# Varying a nanobody against Suppressor of fused

The target is Suppressor of fused protein (SUFU) from Planctomycetia: MAGADASAVVRRHLRWFFAGHAYRARQWTLGPAAEELPRLRVAEFAPGPRTGLWVYATVGAWEARDDPRLEFLIAAPERDPRHVELVTMAAWYHGRRGLGAGHTLPIGEPWLPGSSCDYFLVSLPYPFGPELEVCNLRDGHLHFLWLLPITAAEREFKVREGVEALEQRFDASALEYWVPDRASVV

The starting binder is a nanobody: EVQLAESGGGLVEPGGSLRLSCAASGRTATIDSMGWGRQAPGKQRELVATIGPVGSTWYVDSVKGRFTISRDNAKNTVYLQMNSLKPEDTAVYYCNALTVSLRKYPKNSWGQGTQVTVSS

Predicted starting complex, target first:
């Protein structure tokens, strides 16, 4: 019941929230996630009524770890298979190390060509709100967390000053989170 | 807070055209997407068209090919060009802005509305 049924519930939750958006199922078949999370898929949503951005959201990251059960999403300015890889990497990392809101995750290279951002901040999905964030299951729930691209300087600031201080800087600057070559706020 | 001011509504014959405008003021740097909704008498408000921060557009099926949304980010203004108008397009049209804070839930702001009437 838990495996395939829960992923069906997750997929239905995403398609409900992103109703009106063109949808495709994607999968990243390279690297360790293919072996360790063979049922993991990525829902790709084109721009539509909920957002003018591309959204890549995992379906099946919840299988990686029970404490907590999570799915991940990226919001991006354009379609790119890179985002399928990145959300898959986050799901795999979560299984190995455990991720939660406030954690950072190195990308290891720029998010997109020319991007100033080479880390993710694991964040609440503020652009979408609690209706997307909380997915109810038959015997519990899981949360969608947002992979927000940040700069190395912002990651260092977060380590020194805490995530709340960084979020205050983002809010004060009206952060253009969708712009890959945006200036650092610190 | 974001304030929205619509203009451009009126009475037009079937087959005619109107151009709606909406200027945003206040905390406009937090605006992610802008758009238009409409509400016909006795019906719920429906989104008609949206335009995202990078220019991506969306239209409800009933207006595709007839309506065009555009945005002037420098002026924080969104436009809706409505061509080939039909009596079923009669409604109050509301400007919409989605504001995003990286610490709070997203918020939709709506204008006060402008009446569009398509009638002989």
């Amino acid at each position: 019941m838990a495996g395939a049924d829960a992923s069906a519930v997750v997929r239905r939750h995403l398609r409900w929230f992103f109703a009106g958006h063109a949808y495709r199922a994607r999968q990243w078949t390279l690297g360790p996630a293919a072996e360790e999370l063979p049922r993991l898929r990525v829902a790709e949503f084109a721009p539509g009524p909920r957002t003018g951005l591309w959204v890549y959201a995992t379906v099946g990251a919840w299988e990686a770890r029970d404490d907590p059960r999570l799915e991940f999403l990226i919001a991006a300015p354009e379609r790119d298979p890179r985002h399928v890889e990145l959300v898959t990497m986050a799901a795999w990392y979560h299984g190995r190390r455990g991720l939660g809101a406030g954690h950072t995750l190195p990308i290891g290279e720029p998010w997109l060509p020319g991007s100033s951002c080479d880390y993710f901040l694991v964040s609440l999905p503020y652009p979408f709100g609690p209706e997307l964030e909380v997915c109810n299951l038959r015997d519990g729930h899981l949360h969608f967390l947002w992979l927000l691209p940040i700069t190395a300087a912002e990651r260092e600031f977060k380590v020194r000053e805490g995530v709340e201080a960084l979020e205050q800087r983002f809010d004060a600057s009206a952060l253009e989170y969708w712009v890959p070559d945006r200036a650092s706020v610190v | 807070e974001v304030q929205l001011a619509e203009s451009g509504g009126g009475l037009v014959e079937p087959g005619g055209s109107l151009r709606l405008s909406c200027a945003a003021s206040g905390r406009t740097a937090t605006i992610d997407s802008m758009g238009w909704g409409r509400q016909a008498p006795g019906k719920q408000r429906e989104l008609v068209a949206t335009i995202g921060p990078v220019g991506s557009t969306w239209y409800v099926d009933s207006v595709k090919g007839r309506f065009t949304i555009s945005r002037d980010n420098a002026k924080n203004t969104v436009y809706l060009q409505m061509n080939s108008l039909k009596p079923e397009d009669t409604a109050v049209y509301y400007c919409n802005a989605l504001t995003v804070s990286l610490r709070k839930y997203p918020k939709n702001s709506w204008g006060q509305g402008t009446q569009v009437t398509v009638s002989s």

The nanobody's CDR3 lies against the target's Pro127 to Pro130 loop, Trp146, Leu175 and an acidic helix carrying Glu167 and Asp171. CDR1 and CDR2 meet the target's Tyr177, Trp178 and the loop around Pro49. Residues are numbered sequentially along each chain, with no antibody numbering scheme. All structures and binding outcomes here come from computation, and none has been measured.

1. With S33D in CDR1 and P53I in CDR2, predicted affinity falls sharply. The binder's Ser33 sits at the edge of target Gly52, and its Pro53 rests on target Trp178. The variant has no reliable modelled pose, so either the new charge or the loss of proline's rigidity could be responsible.

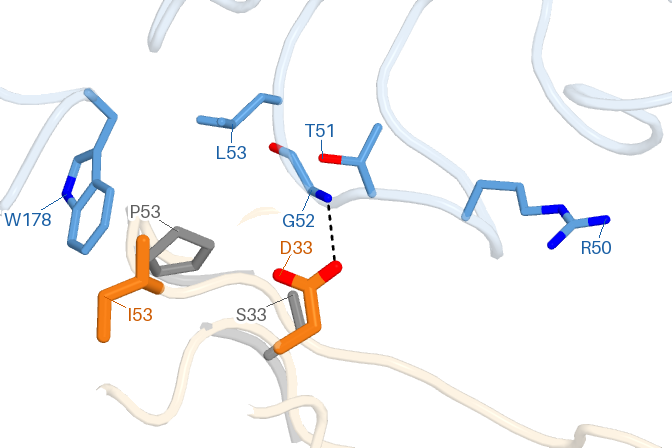
S33D and P53I near target Gly52 and Trp178, with old side chains in gray, new ones in orange and target residues in blue. The close-ups each come from a single predicted structure, whose polar contacts are dashed; the text goes by what most predictions agree on, which may be fewer bonds.

2. R103Y and K104Y, both in CDR3, send predicted affinity far down. In the starting design, Arg103 lies against the target's Glu167, Gln168 and Asp171, while Lys104 only grazes target Tyr126. The variant cannot be placed with confidence. Removing two positive charges near an acidic helix is a plausible cause.

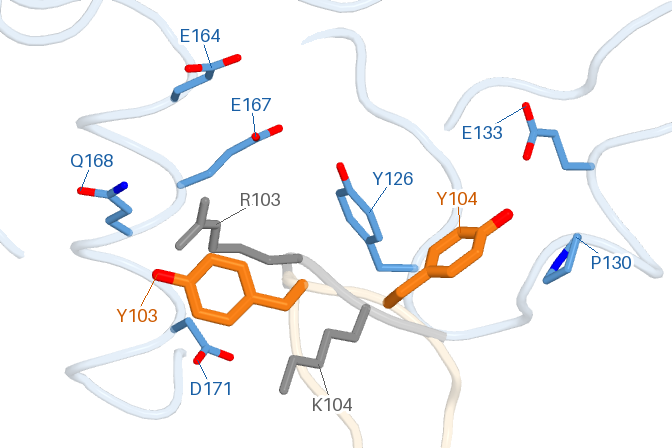
R103Y and K104Y with target Tyr126, Glu167, Gln168 and Asp171.

3. Predicted affinity falls steeply with the CDR3 pair L102K and P106W. The binder's Leu102 nestles among target Trp146, Phe170 and Leu175, and its Pro106 lies along target Pro127 to Gly129. Again no dependable pose emerges. A charge in a hydrophobic pocket could explain this, as could a bulky ring replacing proline.

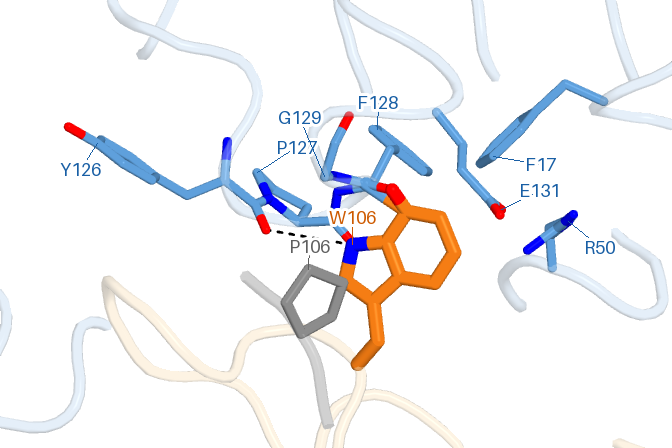
P106W beside target Pro127, Phe128 and Gly129.

4. G52K in CDR2 brings a large fall in predicted affinity. The binder's Gly52 lightly touches the target residue that also happens to be Gly52. The lysine variant yields no trustworthy pose, which suggests there is little room here for a side chain.

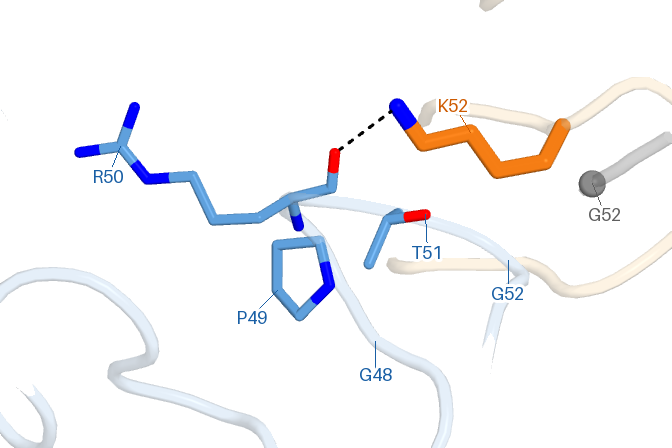
G52K beside the target loop from Gly48 to Gly52.

5. With D32E in CDR1, predicted affinity rises sharply. Asp32 hydrogen-bonds to target Tyr177, whereas Glu32 bonds to target Thr51 and the Gly52 backbone and leans on Leu53 and Trp178. The extra methylene apparently brings the carboxylate within reach of this loop. The binder's Ser33 also gains a bond to that backbone, while its Leu47 and Pro53 settle against target Pro49 and Leu53, respectively. This variant becomes the running best.

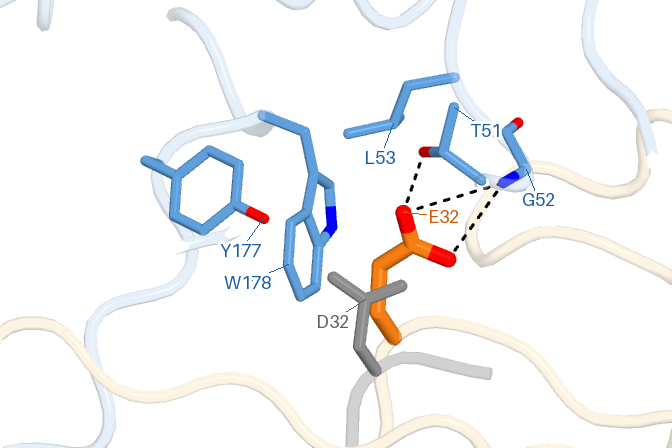
D32E with target Thr51, Gly52, Leu53, Tyr177 and Trp178.

6. Predicted affinity falls when CDR2 takes V54M and W58S. Met54 keeps valine's contact with target Pro77 and adds Trp178. Ser58, however, loses the tryptophan's packing on target Gly48 and Pro49 and its hydrogen bond to the Gly20 backbone. The binder's Arg103 also loses a salt bridge to target Asp171. The missing ring is the likelier cause, though the replacements are not separated.

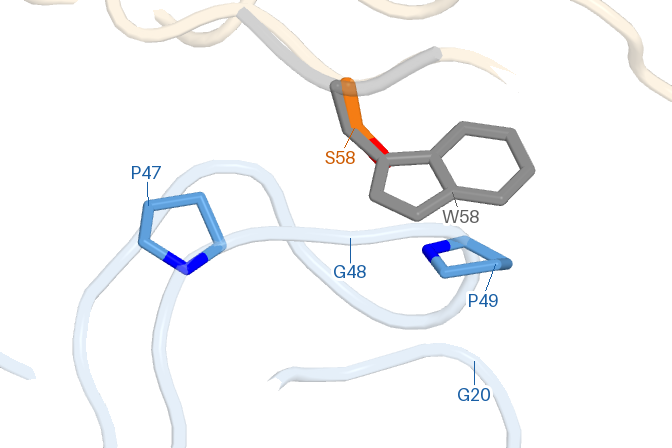
W58S with target Gly20, Pro47, Gly48 and Pro49.

7. Pairing E32Q with S101T in CDR3 makes predicted affinity fall. Gln32 still reaches target Thr51 and Trp178 but lets go of the Gly52 backbone and Leu53, perhaps because an amide accepts hydrogen bonds less strongly than a carboxylate. Thr101 lacks serine's bond to target Asp171, and the binder's Arg103 loses its salt bridge there. Either replacement could contribute.

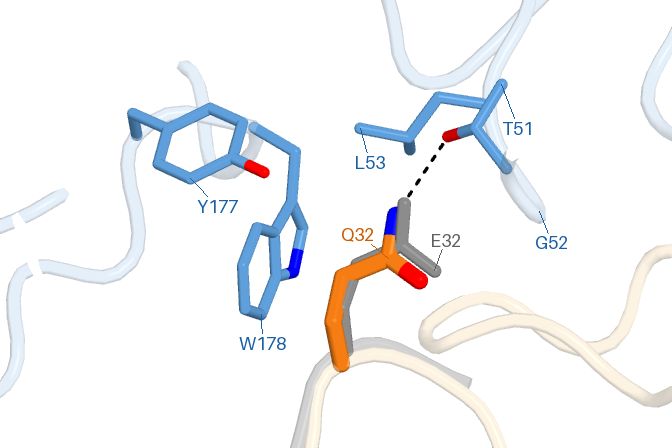
E32Q with target Thr51, Gly52, Leu53 and Trp178.

8. L98D in CDR3 lowers predicted affinity. Leu98 skims target Arg50 and Thr51, and Asp98 forms no salt bridge with that arginine. Although new hydrogen bonds appear elsewhere, the binder's Glu32 and Ser33 both lose theirs to the target's Gly52 backbone. The added charge may unsettle that neighboring network.

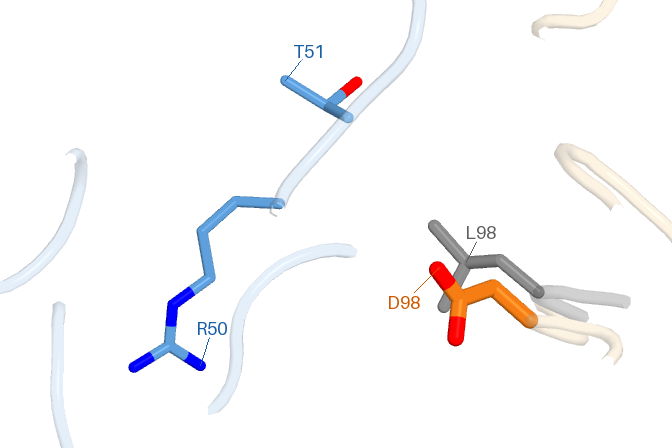
L98D near target Arg50 and Thr51.

9. S101K leaves predicted affinity about level. Lys101 gives up serine's hydrogen bond to target Asp171, but the backbone of the binder's Leu102 picks one up, and Leu102 and Arg103 gain contact with target Tyr126. The serine bond therefore looks dispensable. The running best still carries D32E alone.

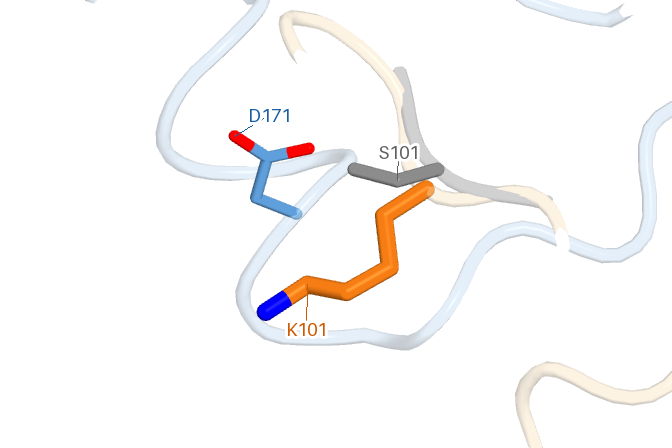
S101K near target Asp171.

10. Predicted affinity rises with T30P in CDR1. Thr30 only brushes target Ala174, while Pro30 sits against it, offering a nonpolar ring that may also stiffen the loop. The binder's Val100 gains contact with target Trp178, and its Leu102 backbone bonds to target Asp171. T30P joins the running best.

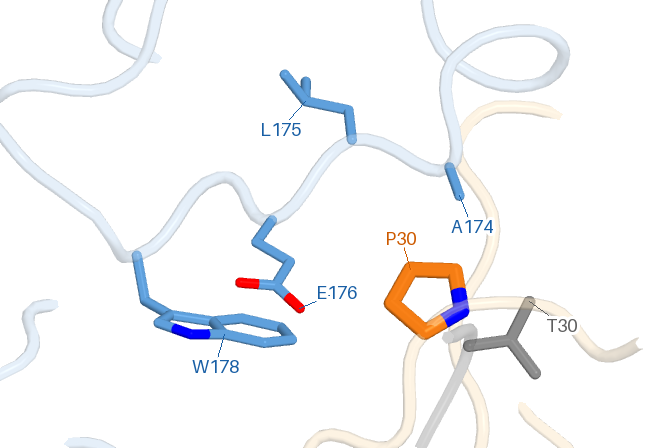
T30P with target Ala174, Glu176 and Trp178.

11. S101R and L102I together raise predicted affinity. Arg101 loses serine's bond and only grazes target Tyr126 and Asp171, though its charge may suit the acidic surroundings. Ile102 keeps the target's Trp146, Phe170 and Leu175, trading Tyr177 and the backbone bond to Asp171 for Tyr126 and Glu167. The binder's Arg103 forms a salt bridge with target Glu164, and its Pro30 reaches target Trp178. Both replacements enter the running best, with their separate shares unknown.

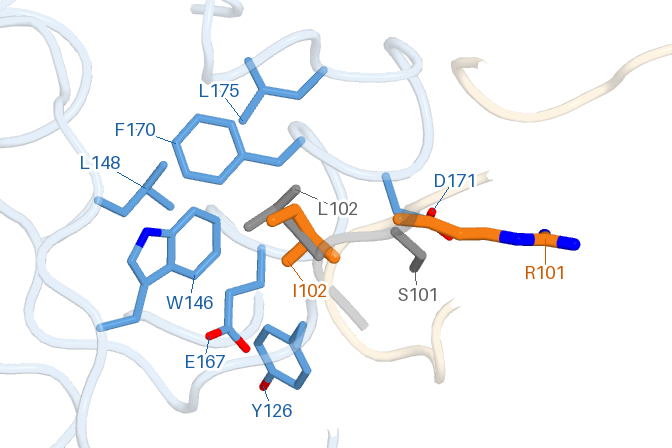
S101R and L102I with target Tyr126, Trp146, Phe170, Asp171 and Leu175.

12. Under G52P and the CDR3 replacement Y105F, predicted affinity falls a long way. Phe105 keeps tyrosine's contact with target Pro130 and adds Gly129. Pro52 presses on target Gly52, while the binder's Ser33 loses its bond to that backbone and its Pro53 leaves target Leu53. Given the G52K result, replacing glycine is the stronger suspect.

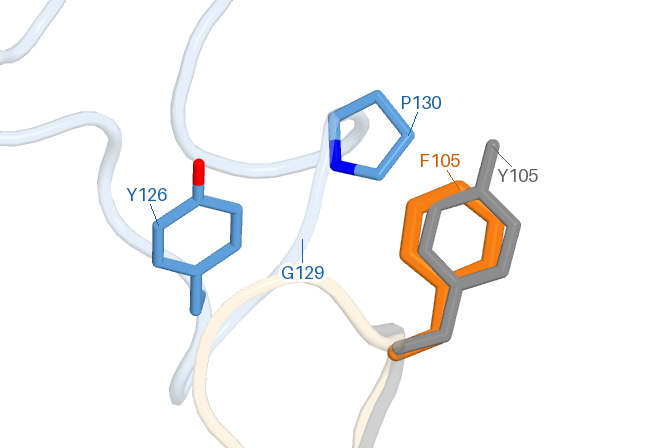
Y105F beside target Tyr126, Gly129 and Pro130.

13. Y105W makes little difference to predicted affinity. Tyr105 rests on target Pro130, and the larger Trp105 also covers Pro125, Tyr126 and Gly129. The added contact brings no evident benefit, so the running best keeps tyrosine.

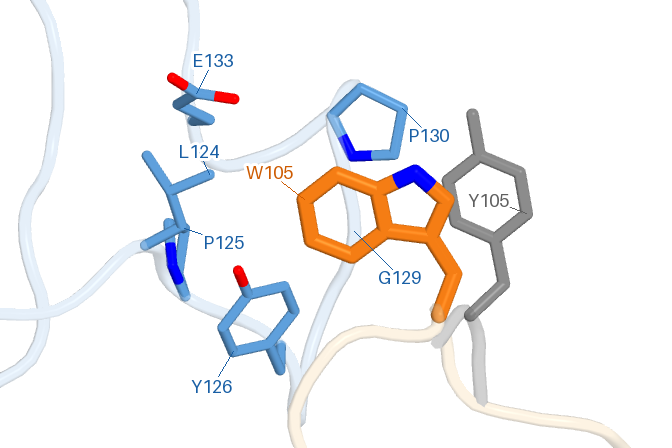
Y105W with target Pro125, Tyr126, Gly129 and Pro130.

14. Predicted affinity holds steady with S33R. Ser33 hydrogen-bonds to the target's Gly52 backbone, while Arg33 lies against that residue and bonds to the Pro49 backbone instead. One bond seems to stand in for the other, and serine stays.

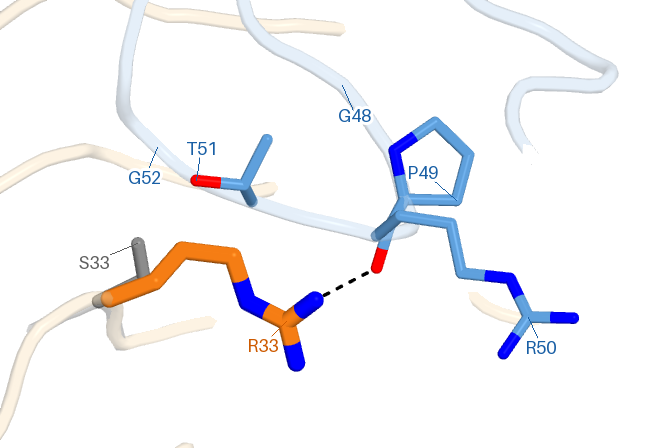
S33R with target Pro49 and Gly52.

15. With V54I and I102M, predicted affinity falls. Ile54 touches target Pro77 just as valine does. Met102 retains most of isoleucine's contacts, exchanges target Leu175 for Leu148 and adds a backbone bond to Asp171. The contacts do not clearly explain the decline, though methionine's flexibility may carry a cost.

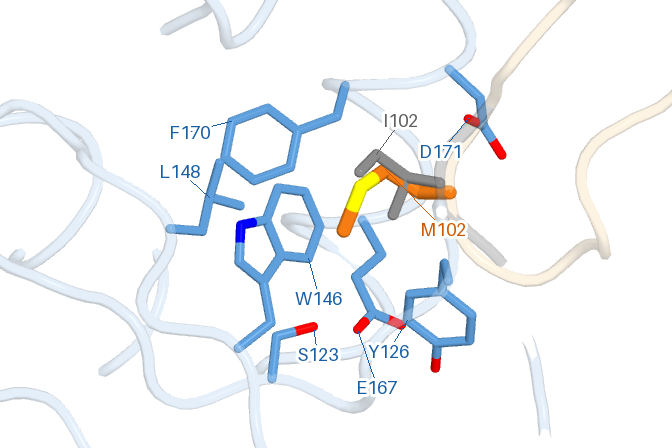
I102M with target Tyr126, Trp146, Leu148, Phe170 and Asp171.

16. E32L produces a steep fall in predicted affinity. Leu32 still lies against target Leu53 and Trp178, but cannot make glutamate's hydrogen bonds to Thr51 and the Gly52 backbone. Hydrophobic contact alone appears insufficient at this position.

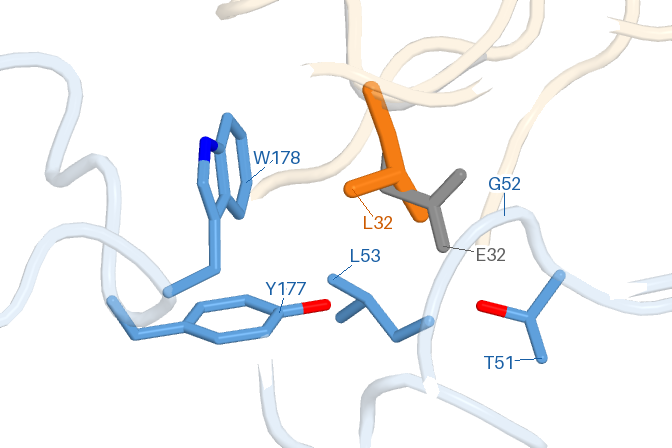
E32L with target Thr51, Gly52, Leu53 and Trp178.

The best design overall is variant 11, carrying T30P, D32E, S101R and L102I. Its modelled interface is confident, and its predicted affinity is far above that of the start: EVQLAESGGGLVEPGGSLRLSCAASGRTAPIESMGWGRQAPGKQRELVATIGPVGSTWYVDSVKGRFTISRDNAKNTVYLQMNSLKPEDTAVYYCNALTVRIRKYPKNSWGQGTQVTVSS

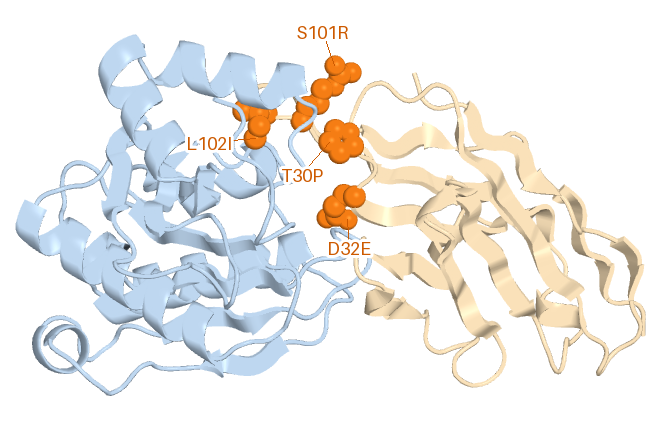
The final complex, with the target in pale blue, the binder in pale orange and side chains that differ from the start as orange spheres.

The predictions most clearly favor glutamate at binder position 32, long enough and polar enough to bond with target Thr51 and the Gly52 backbone. They also favor proline at 30, against target Ala174 and Trp178. With less certainty, because the evidence comes from paired replacements, they favor a branched hydrophobic residue at 102 for the target's Trp146, Phe170 and Leu175 pocket, arginine at 103 facing the acidic helix, and tryptophan at 58 over target Gly48 and Pro49. The prolines at 53 and 106 look worth keeping on similar evidence.

There is some latitude at binder positions 33, 101 and 105, which accept arginine, lysine and tryptophan, respectively, with little predicted change. The predictions argue against replacing the binder's Gly52, putting aspartate at 98 or removing the carboxylate at 32, and probably against placing a charge in the pocket at 102.